Scientist: This site poses a problem of mixed chemistry. On a YCII-related domain-containing protein from a Verrucomicrobiota bacterium, charged side chains lie among leucines and aromatic rings, and a nanobody has to accommodate both.

The target is: MYVLRLVPRLYSDSNWTKEDETVLERHFARFQEATKSGQLILAGRTKEPGDKTFGIAIFEAPDETAARAFMQADPAVAGGLMTAELHPFAVALERKNP

The starting nanobody is: QVQLQESGGGLVQAGGSLRLSCTYSGQGSRTRSQGWFRQAPGKERETVATIEPMIGDTQYADAVKGRFTISRDNAKDTVYLEMNSLKPEDTAVYYCASGGFFADWDEDANWGQGTQVTVSS

Co-folded model of the target and the binder:
Amino acid sequence: MYVLRLVPRLYSDSNWTKEDETVLERHFARFQEATKSGQLILAGRTKEPGDKTFGIAIFEAPDETAARAFMQADPAVAGGLMTAELHPFAVALERKNP
Amino acid sequence: QVQLQESGGGLVQAGGSLRLSCTYSGQGSRTRSQGWFRQAPGKERETVATIEPMIGDTQYADAVKGRFTISRDNAKDTVYLEMNSLKPEDTAVYYCASGGFFADWDEDANWGQGTQVTVSS
Repeated sequence: MYVLRLVPRLYSDSNWTKEDETVLERHFARFQEATKSGQLILAGRTKEPGDKTFGIAIFEAPDETAARAFMQADPAVAGGLMTAELHPFAVALERKNP
Repeated sequence: QVQLQESGGGLVQAGGSLRLSCTYSGQGSRTRSQGWFRQAPGKERETVATIEPMIGDTQYADAVKGRFTISRDNAKDTVYLEMNSLKPEDTAVYYCASGGFFADWDEDANWGQGTQVTVSS
């Protein structure tokens, strides 16, 4: 699992550039593909103001090195839109079907 | 930099239907919250329906649930409001707006000029 937070520049919607929006689109597309492959279990974002909102990505990786590489390859992280923090995580409960 | 143009307003009898359209130009509509708002004479502007970026989750005011539908056509950069079972209390100027990623509907949002909807009894 990793937690995503916006960099302070992006707390205000007026500061988002076209390039930032393109990076965000690539970020979402990457999560769509990872969901299809089964690597991404769940992703979401809190509905809070920019200085309080955070995203989560719950995913599978063979080890911590692979998990960190997956996190660091996130277009939003690599593109400097968001900071990310990796946490070891176990899925305790999951509903049978969405 | 986002330009918004509403269309589809007019006069309709109670029980009738209208479809409002809002065409966006400029920055990508997929990464921005989009919505319809309305203002009746002497009242404050209120939220009618919103659609979130990317996922496209929708939210509706209680007064319009089950009667109004917001939708988005990304190929045409257009957001629609389908209004069914119209009532006289739906009479207002309807505005489309483009917020940011967080649906911040303040001075930083982009607002259209508005389109009049009048529902006669």

Colleague: Every structure and effect here comes from computational prediction, not measurement. Numbering runs sequentially along each chain, without an antibody scheme. Each mutant is built on and compared with the incumbent, the best design so far. Initially that is the starting nanobody, which the prediction cannot place reliably on the target.

Scientist: What does S33A+D106G+E107Y do?

Colleague: It is predicted to be roughly neutral. Trimming a CDR1 serine and removing two CDR3 acids leaves the placement uncertain, so there are no contacts to interpret. The starting design stays.

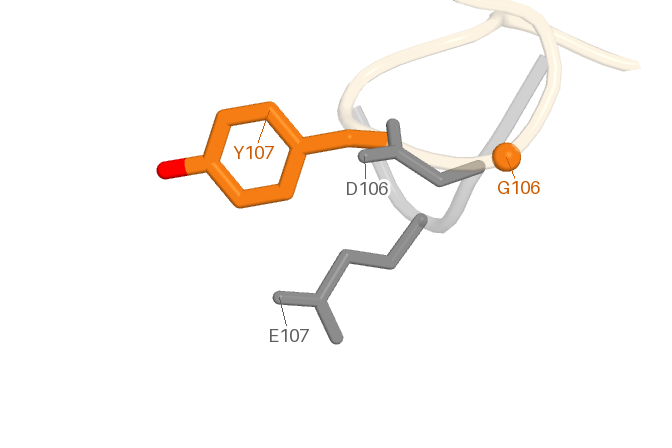
E107Y and D106G, with the old binder laid onto the new pose; close-ups show old side chains gray, new ones orange and target residues blue, though none is near enough here. These views use one predicted model apiece and draw its polar contacts as dashes; the discussion ignores those that don't recur across predictions.

Scientist: And S33I+G100R?

Colleague: That is predicted to be strongly beneficial, and it becomes the incumbent. A well-defined complex appears. In CDR3, where glycine offered no side chain, R100 lies against the target's D13 and W16 and forms salt bridges with D13 and E21. Arginine suits acids beside an aromatic ring, so it is the likelier cause, although I33, without a stable contact, may contribute indirectly.

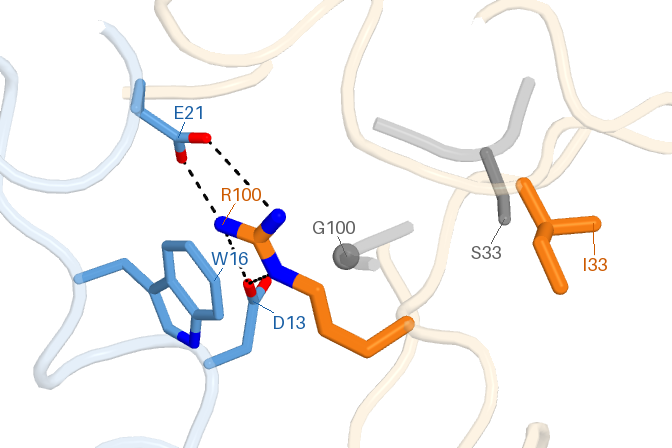
G100R and S33I, with target residues D13, W16 and E21.

Scientist: How does D57R+F101Y fare?

Colleague: The prediction is strongly deleterious, with no reliable placement left. In the incumbent, CDR2's D57 pairs with the target's K47, and CDR3's F101 rests against its L6, R45 and T53. Reversing the charge could repel K47, and tyrosine's hydroxyl may fit poorly. Either could be responsible.

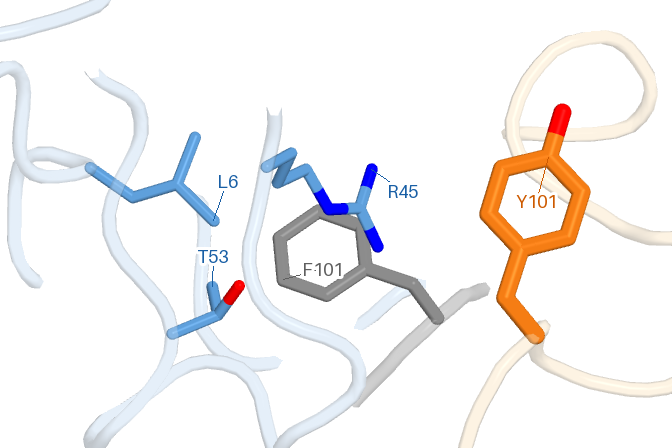
F101Y, with target residues L6, R45 and T53.

Scientist: What about M54L+G99R+E107K?

Colleague: These are predicted to be beneficial, and all are carried forward. CDR2's L54 touches the same target helix residues as methionine, L24, E25 and F28, while neither CDR3 position holds a contact before or after. Elsewhere, the binder's Q27 gains hydrogen bonds to the target's T17 backbone and E21, and the binder's R32 loses its salt bridge to E21. A less flexible leucine or added positive charge might help, but the credit cannot be divided.

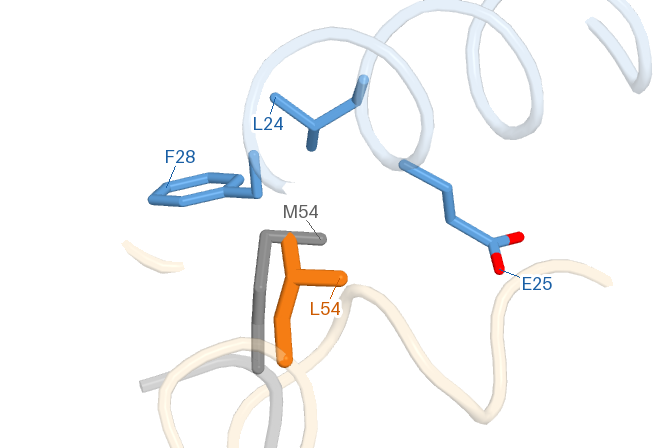
M54L, with target residues L24, E25 and F28.

Scientist: What happens with L54W+F102W?

Colleague: A deleterious effect is predicted. W54 keeps only the target's F28. In CDR3, F102 nestles among the target's L6, L10, Y11 and W16, with a backbone-to-backbone hydrogen bond to G50. Tryptophan retains most of this but loses L10, and the binder's Q27 loses its bonds to the target's W16 and T17 backbone. The larger rings may fit less closely.

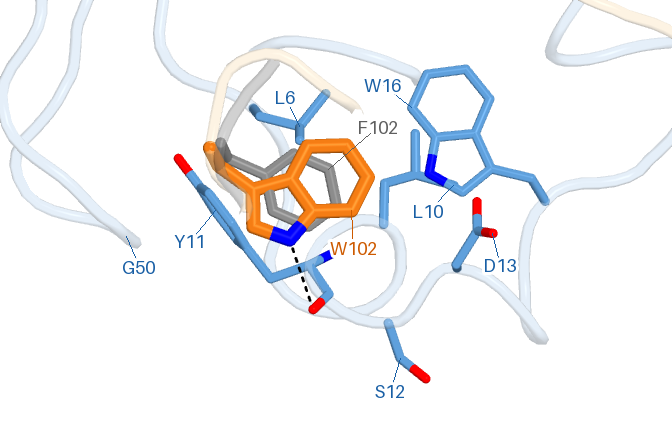
F102W, with target residues including L6, L10, Y11 and W16.

Scientist: And I33A+F102P?

Colleague: Strongly deleterious, by prediction, and the binder shifts position. Alanine gives up only a glancing contact with the target's R45. P102 leaves the hydrophobic cluster for the target's K47 and loses the G50 bond. Proline has neither an aromatic ring nor a backbone NH, making it the likelier culprit.

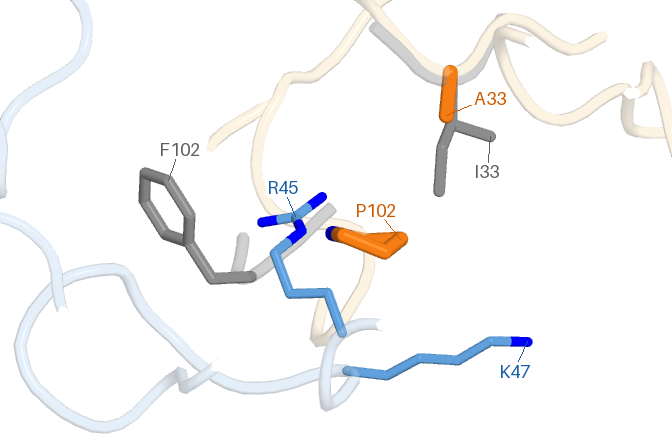
F102P and I33A, with the old binder laid onto the new pose, near target residues R45 and K47.

Scientist: How about I55M+F102L?

Colleague: The pair is predicted to be deleterious. CDR2's I55 leans on the target's F28, whereas methionine finds no lasting partner. L102 keeps the target's L6, Y11 and G50 but misses L10 and W16. CDR1 rearranges and finds new contacts, apparently not enough to compensate. Hydrophobicity alone may be insufficient without the matching shape.

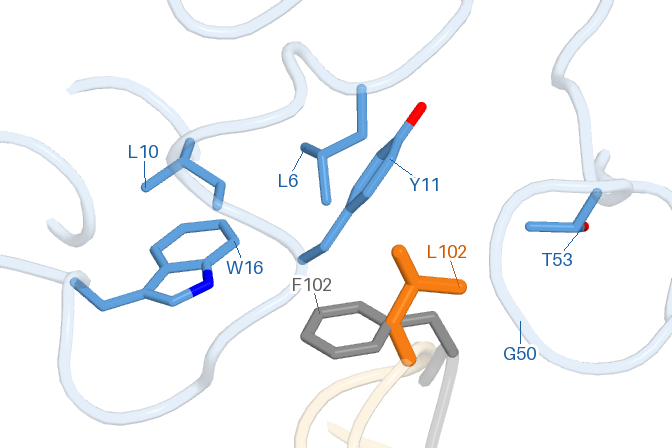
F102L, with target residues including L6, L10, Y11 and W16.

Scientist: What comes of F101G+F102S?

Colleague: The predicted effect is strongly deleterious. G101 merely grazes the target's R45, and S102 keeps only the backbone bond to G50. With both rings go their contacts to the target's L6, L10, Y11, W16 and T53, suggesting that backbone pairing cannot replace buried nonpolar surface.

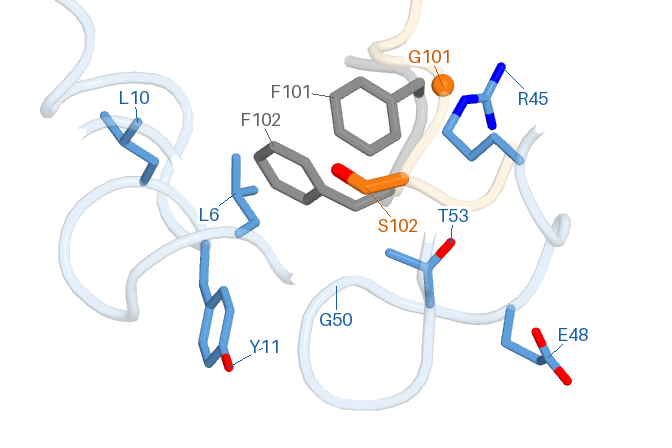
F102S and F101G, with target residues including L6, Y11, R45 and G50.

Scientist: And R100H+F102I?

Colleague: This mutant is predicted to be deleterious. H100 still touches the target's D13 and W16, but a hydrogen bond to E21 replaces the salt bridges, as expected of a shorter, mostly uncharged side chain. I102 keeps the G50 bond but lies against the target's Y11, S12 and D13, away from L6, L10 and W16. Both changes plausibly cost something.

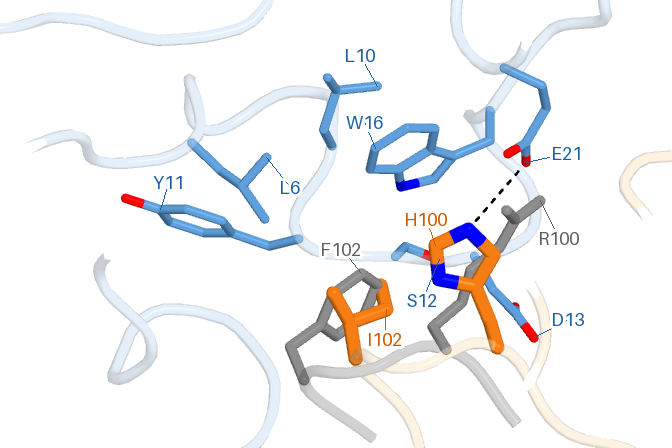
F102I and R100H, with target residues including Y11, D13, W16 and E21.

Scientist: What does L54R+F102Y give?

Colleague: It comes out as deleterious in the prediction. Y102 adds hydrogen bonds to the target's W16 and the backbone of L10 and D13, though its nonpolar contact with W16 goes. R54 keeps only the target's F28, and the binder's Q27 loses hold of T17 and E21. Extra hydrogen bonds do not guarantee a gain, but R54 could be masking tyrosine's own effect.

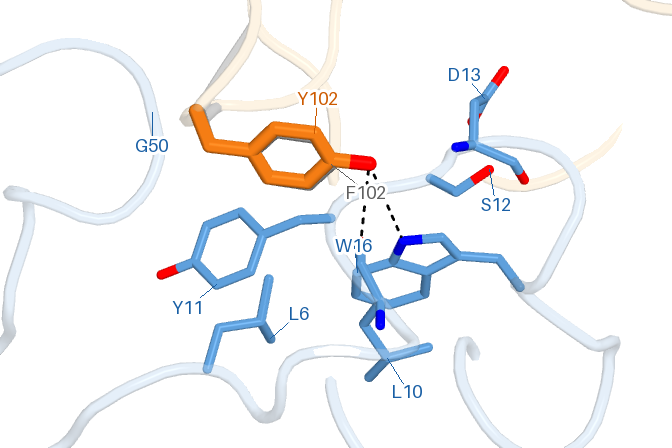
F102Y, with target residues including L10, D13, W16 and G50.

Scientist: What about F102P+K107R?

Colleague: It is predicted to be strongly deleterious. P102 retains no stable contact, losing both the hydrophobic cluster and the target's G50. Position 107 stays positive and has no steady partner either way, so the lost phenylalanine is the probable explanation.

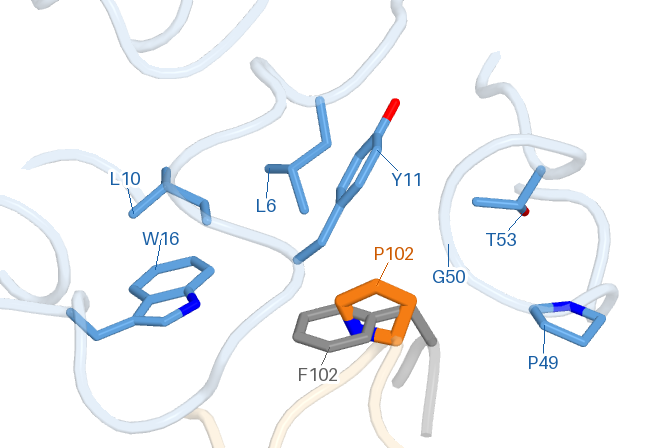
F102P, with target residues including L6, Y11, W16 and G50.

Scientist: How does T31K+E52D turn out?

Colleague: Strongly deleterious is the prediction, and the placement becomes uncertain. CDR1's T31 hydrogen-bonds to the target's E21 and touches L24, while CDR2's E52 forms a salt bridge with the target's R45. Lysine may be too long for the threonine's space, or aspartate too short to reach, despite keeping the charge.

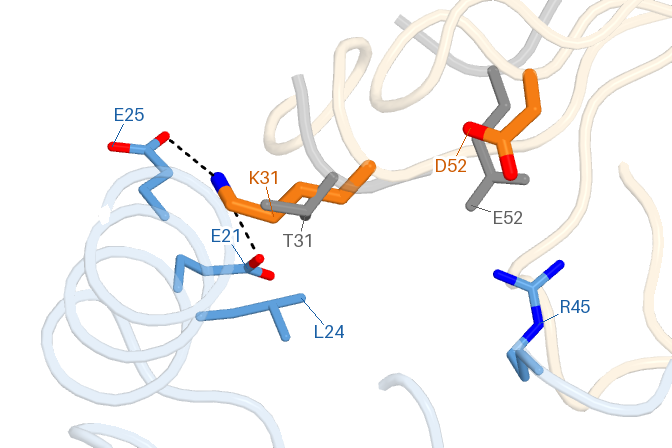
T31K and E52D, with target residues E21, L24, E25 and R45.

Scientist: And R30Y+L54P+R100I?

Colleague: The combination is predicted to be strongly deleterious, leaving no trustworthy complex. It removes the charges that pair CDR1's R30 with the target's E25, and R100 with D13 and E21. Proline also replaces the leucine against the target helix and may distort CDR2. Their shares cannot be separated.

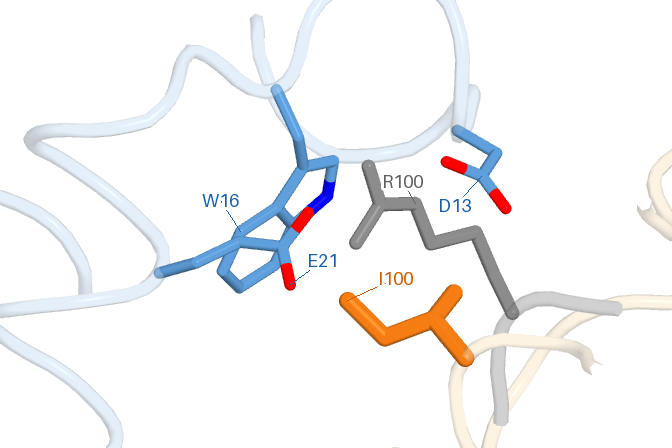
R100I, with target residues D13, W16 and E21.

Scientist: What follows from Q27E+L54N+I55F?

Colleague: The predicted result is deleterious. CDR1's Q27 hydrogen-bonds to the target's E21 and the backbone of W16 and T17, whereas glutamate only touches K18. It lacks the amide's donor group and may be repelled by E21. N54 keeps the target's F28 and gains a backbone bond to its Q32, but loses L24 and E25. F55 trades F28 for faint contact with the target's F31 and Q32.

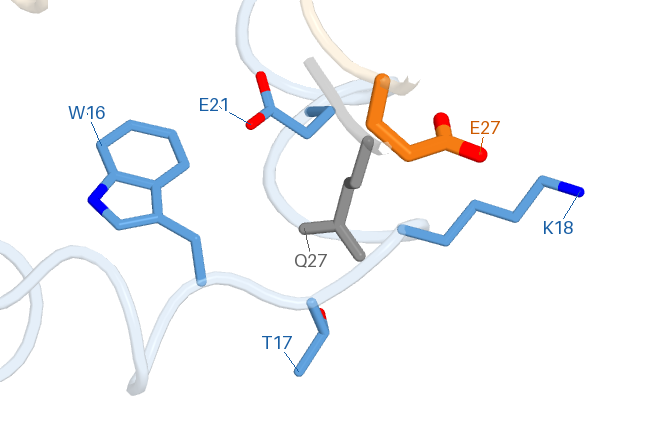
Q27E, with target residues W16, T17, K18 and E21.

Scientist: How about S29F+P53L?

Colleague: That is predicted to be beneficial, and it becomes the incumbent. Neither position 29 in CDR1 nor 53 in CDR2 has a stable target contact before or after, so contacts do not explain the gain. Both adjoin interface residues and might influence loop shape.

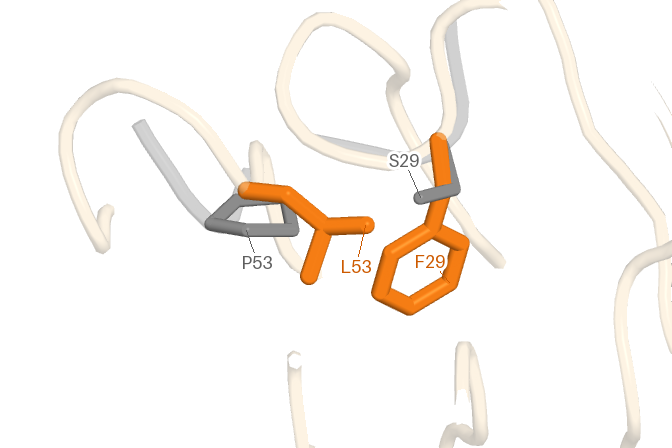
S29F and P53L, with no target residue near enough to be drawn.

Scientist: And L54T+R100G?

Colleague: The prediction is strongly deleterious, with the binder no longer placed reliably. Threonine offers less nonpolar surface to the target's L24 and F28, and glycine removes the side chain bridging its D13 and E21. This fits an anchoring role for R100, though it does not isolate it.

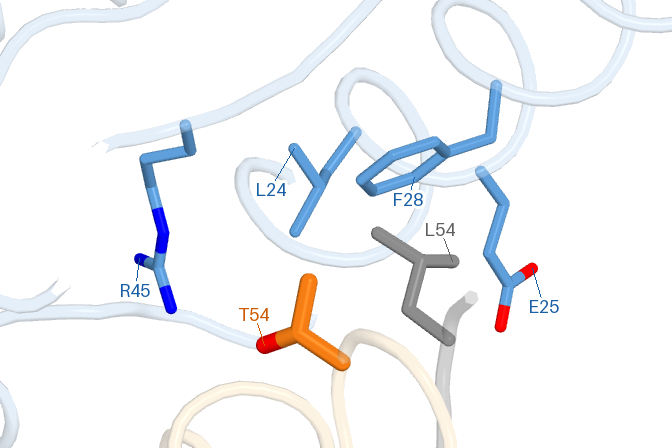
L54T, with target residues L24, E25, F28 and R45.

Scientist: What does R30Y+L54V+F101I do?

Colleague: It is predicted to be strongly deleterious, and the binder moves. Y30 exchanges the salt bridge with the target's E25 for a hydrogen bond to its Q32. V54 reaches only the target's F28. I101 touches F28 and R45, giving up L6, W16 and T53. Lost charge and smaller hydrophobic side chains may together unseat the loops.

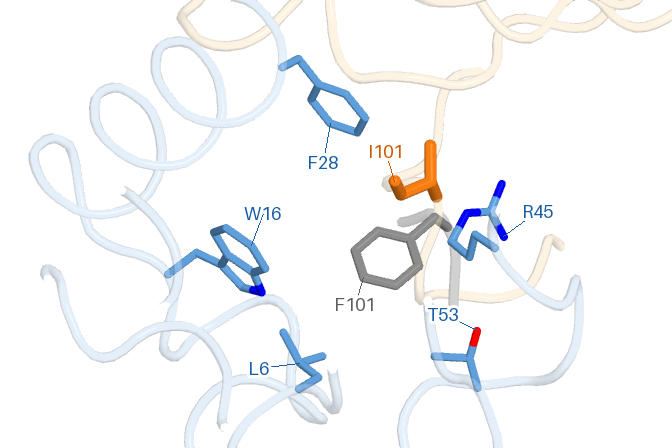
F101I, with target residues L6, W16, F28, R45 and T53.

Scientist: Which design is best overall?

Colleague: The one carrying S29F+S33I+P53L+M54L+G99R+R100 in place of glycine, together with E107K. Its modelled interface is confident, and it is predicted to be far better than the start.

Its sequence is: QVQLQESGGGLVQAGGSLRLSCTYSGQGFRTRIQGWFRQAPGKERETVATIELLIGDTQYADAVKGRFTISRDNAKDTVYLEMNSLKPEDTAVYYCASRRFFADWDKDANWGQGTQVTVSS

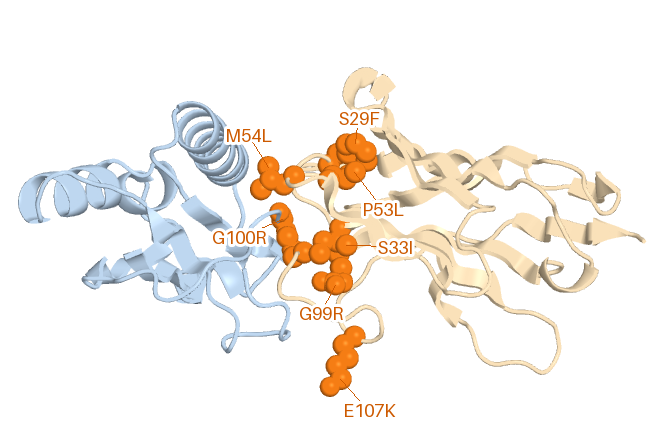
The final complex, with the target pale blue, the binder pale orange and side chains that differ from the start as orange spheres.

Scientist: So what does this target want from a binder?

Colleague: The predictions favor an arginine followed by two phenylalanines in CDR3. R100 pairs with the target's D13 and E21 beside W16. F101 covers the target's L6, W16, R45 and T53, while F102 fits among L6, L10, Y11 and W16 and bonds to the G50 backbone.

In CDR1 they favor hydrogen-bonding Q27 and T31 near the target's E21, with R30 and R32 facing its E25 and D13. In CDR2 they favor aliphatic L54 and I55 against the helix bearing the target's F28, and acidic E52 and D57 opposite its R45 and K47.

They disfavor removing or reversing those charges, putting proline at 102, or replacing the phenylalanines or L54 with smaller, bulkier or more polar residues. Because substitutions always come in groups, these preferences are inferences, firmest where several mutants agree, as at 54, 100, 101 and 102.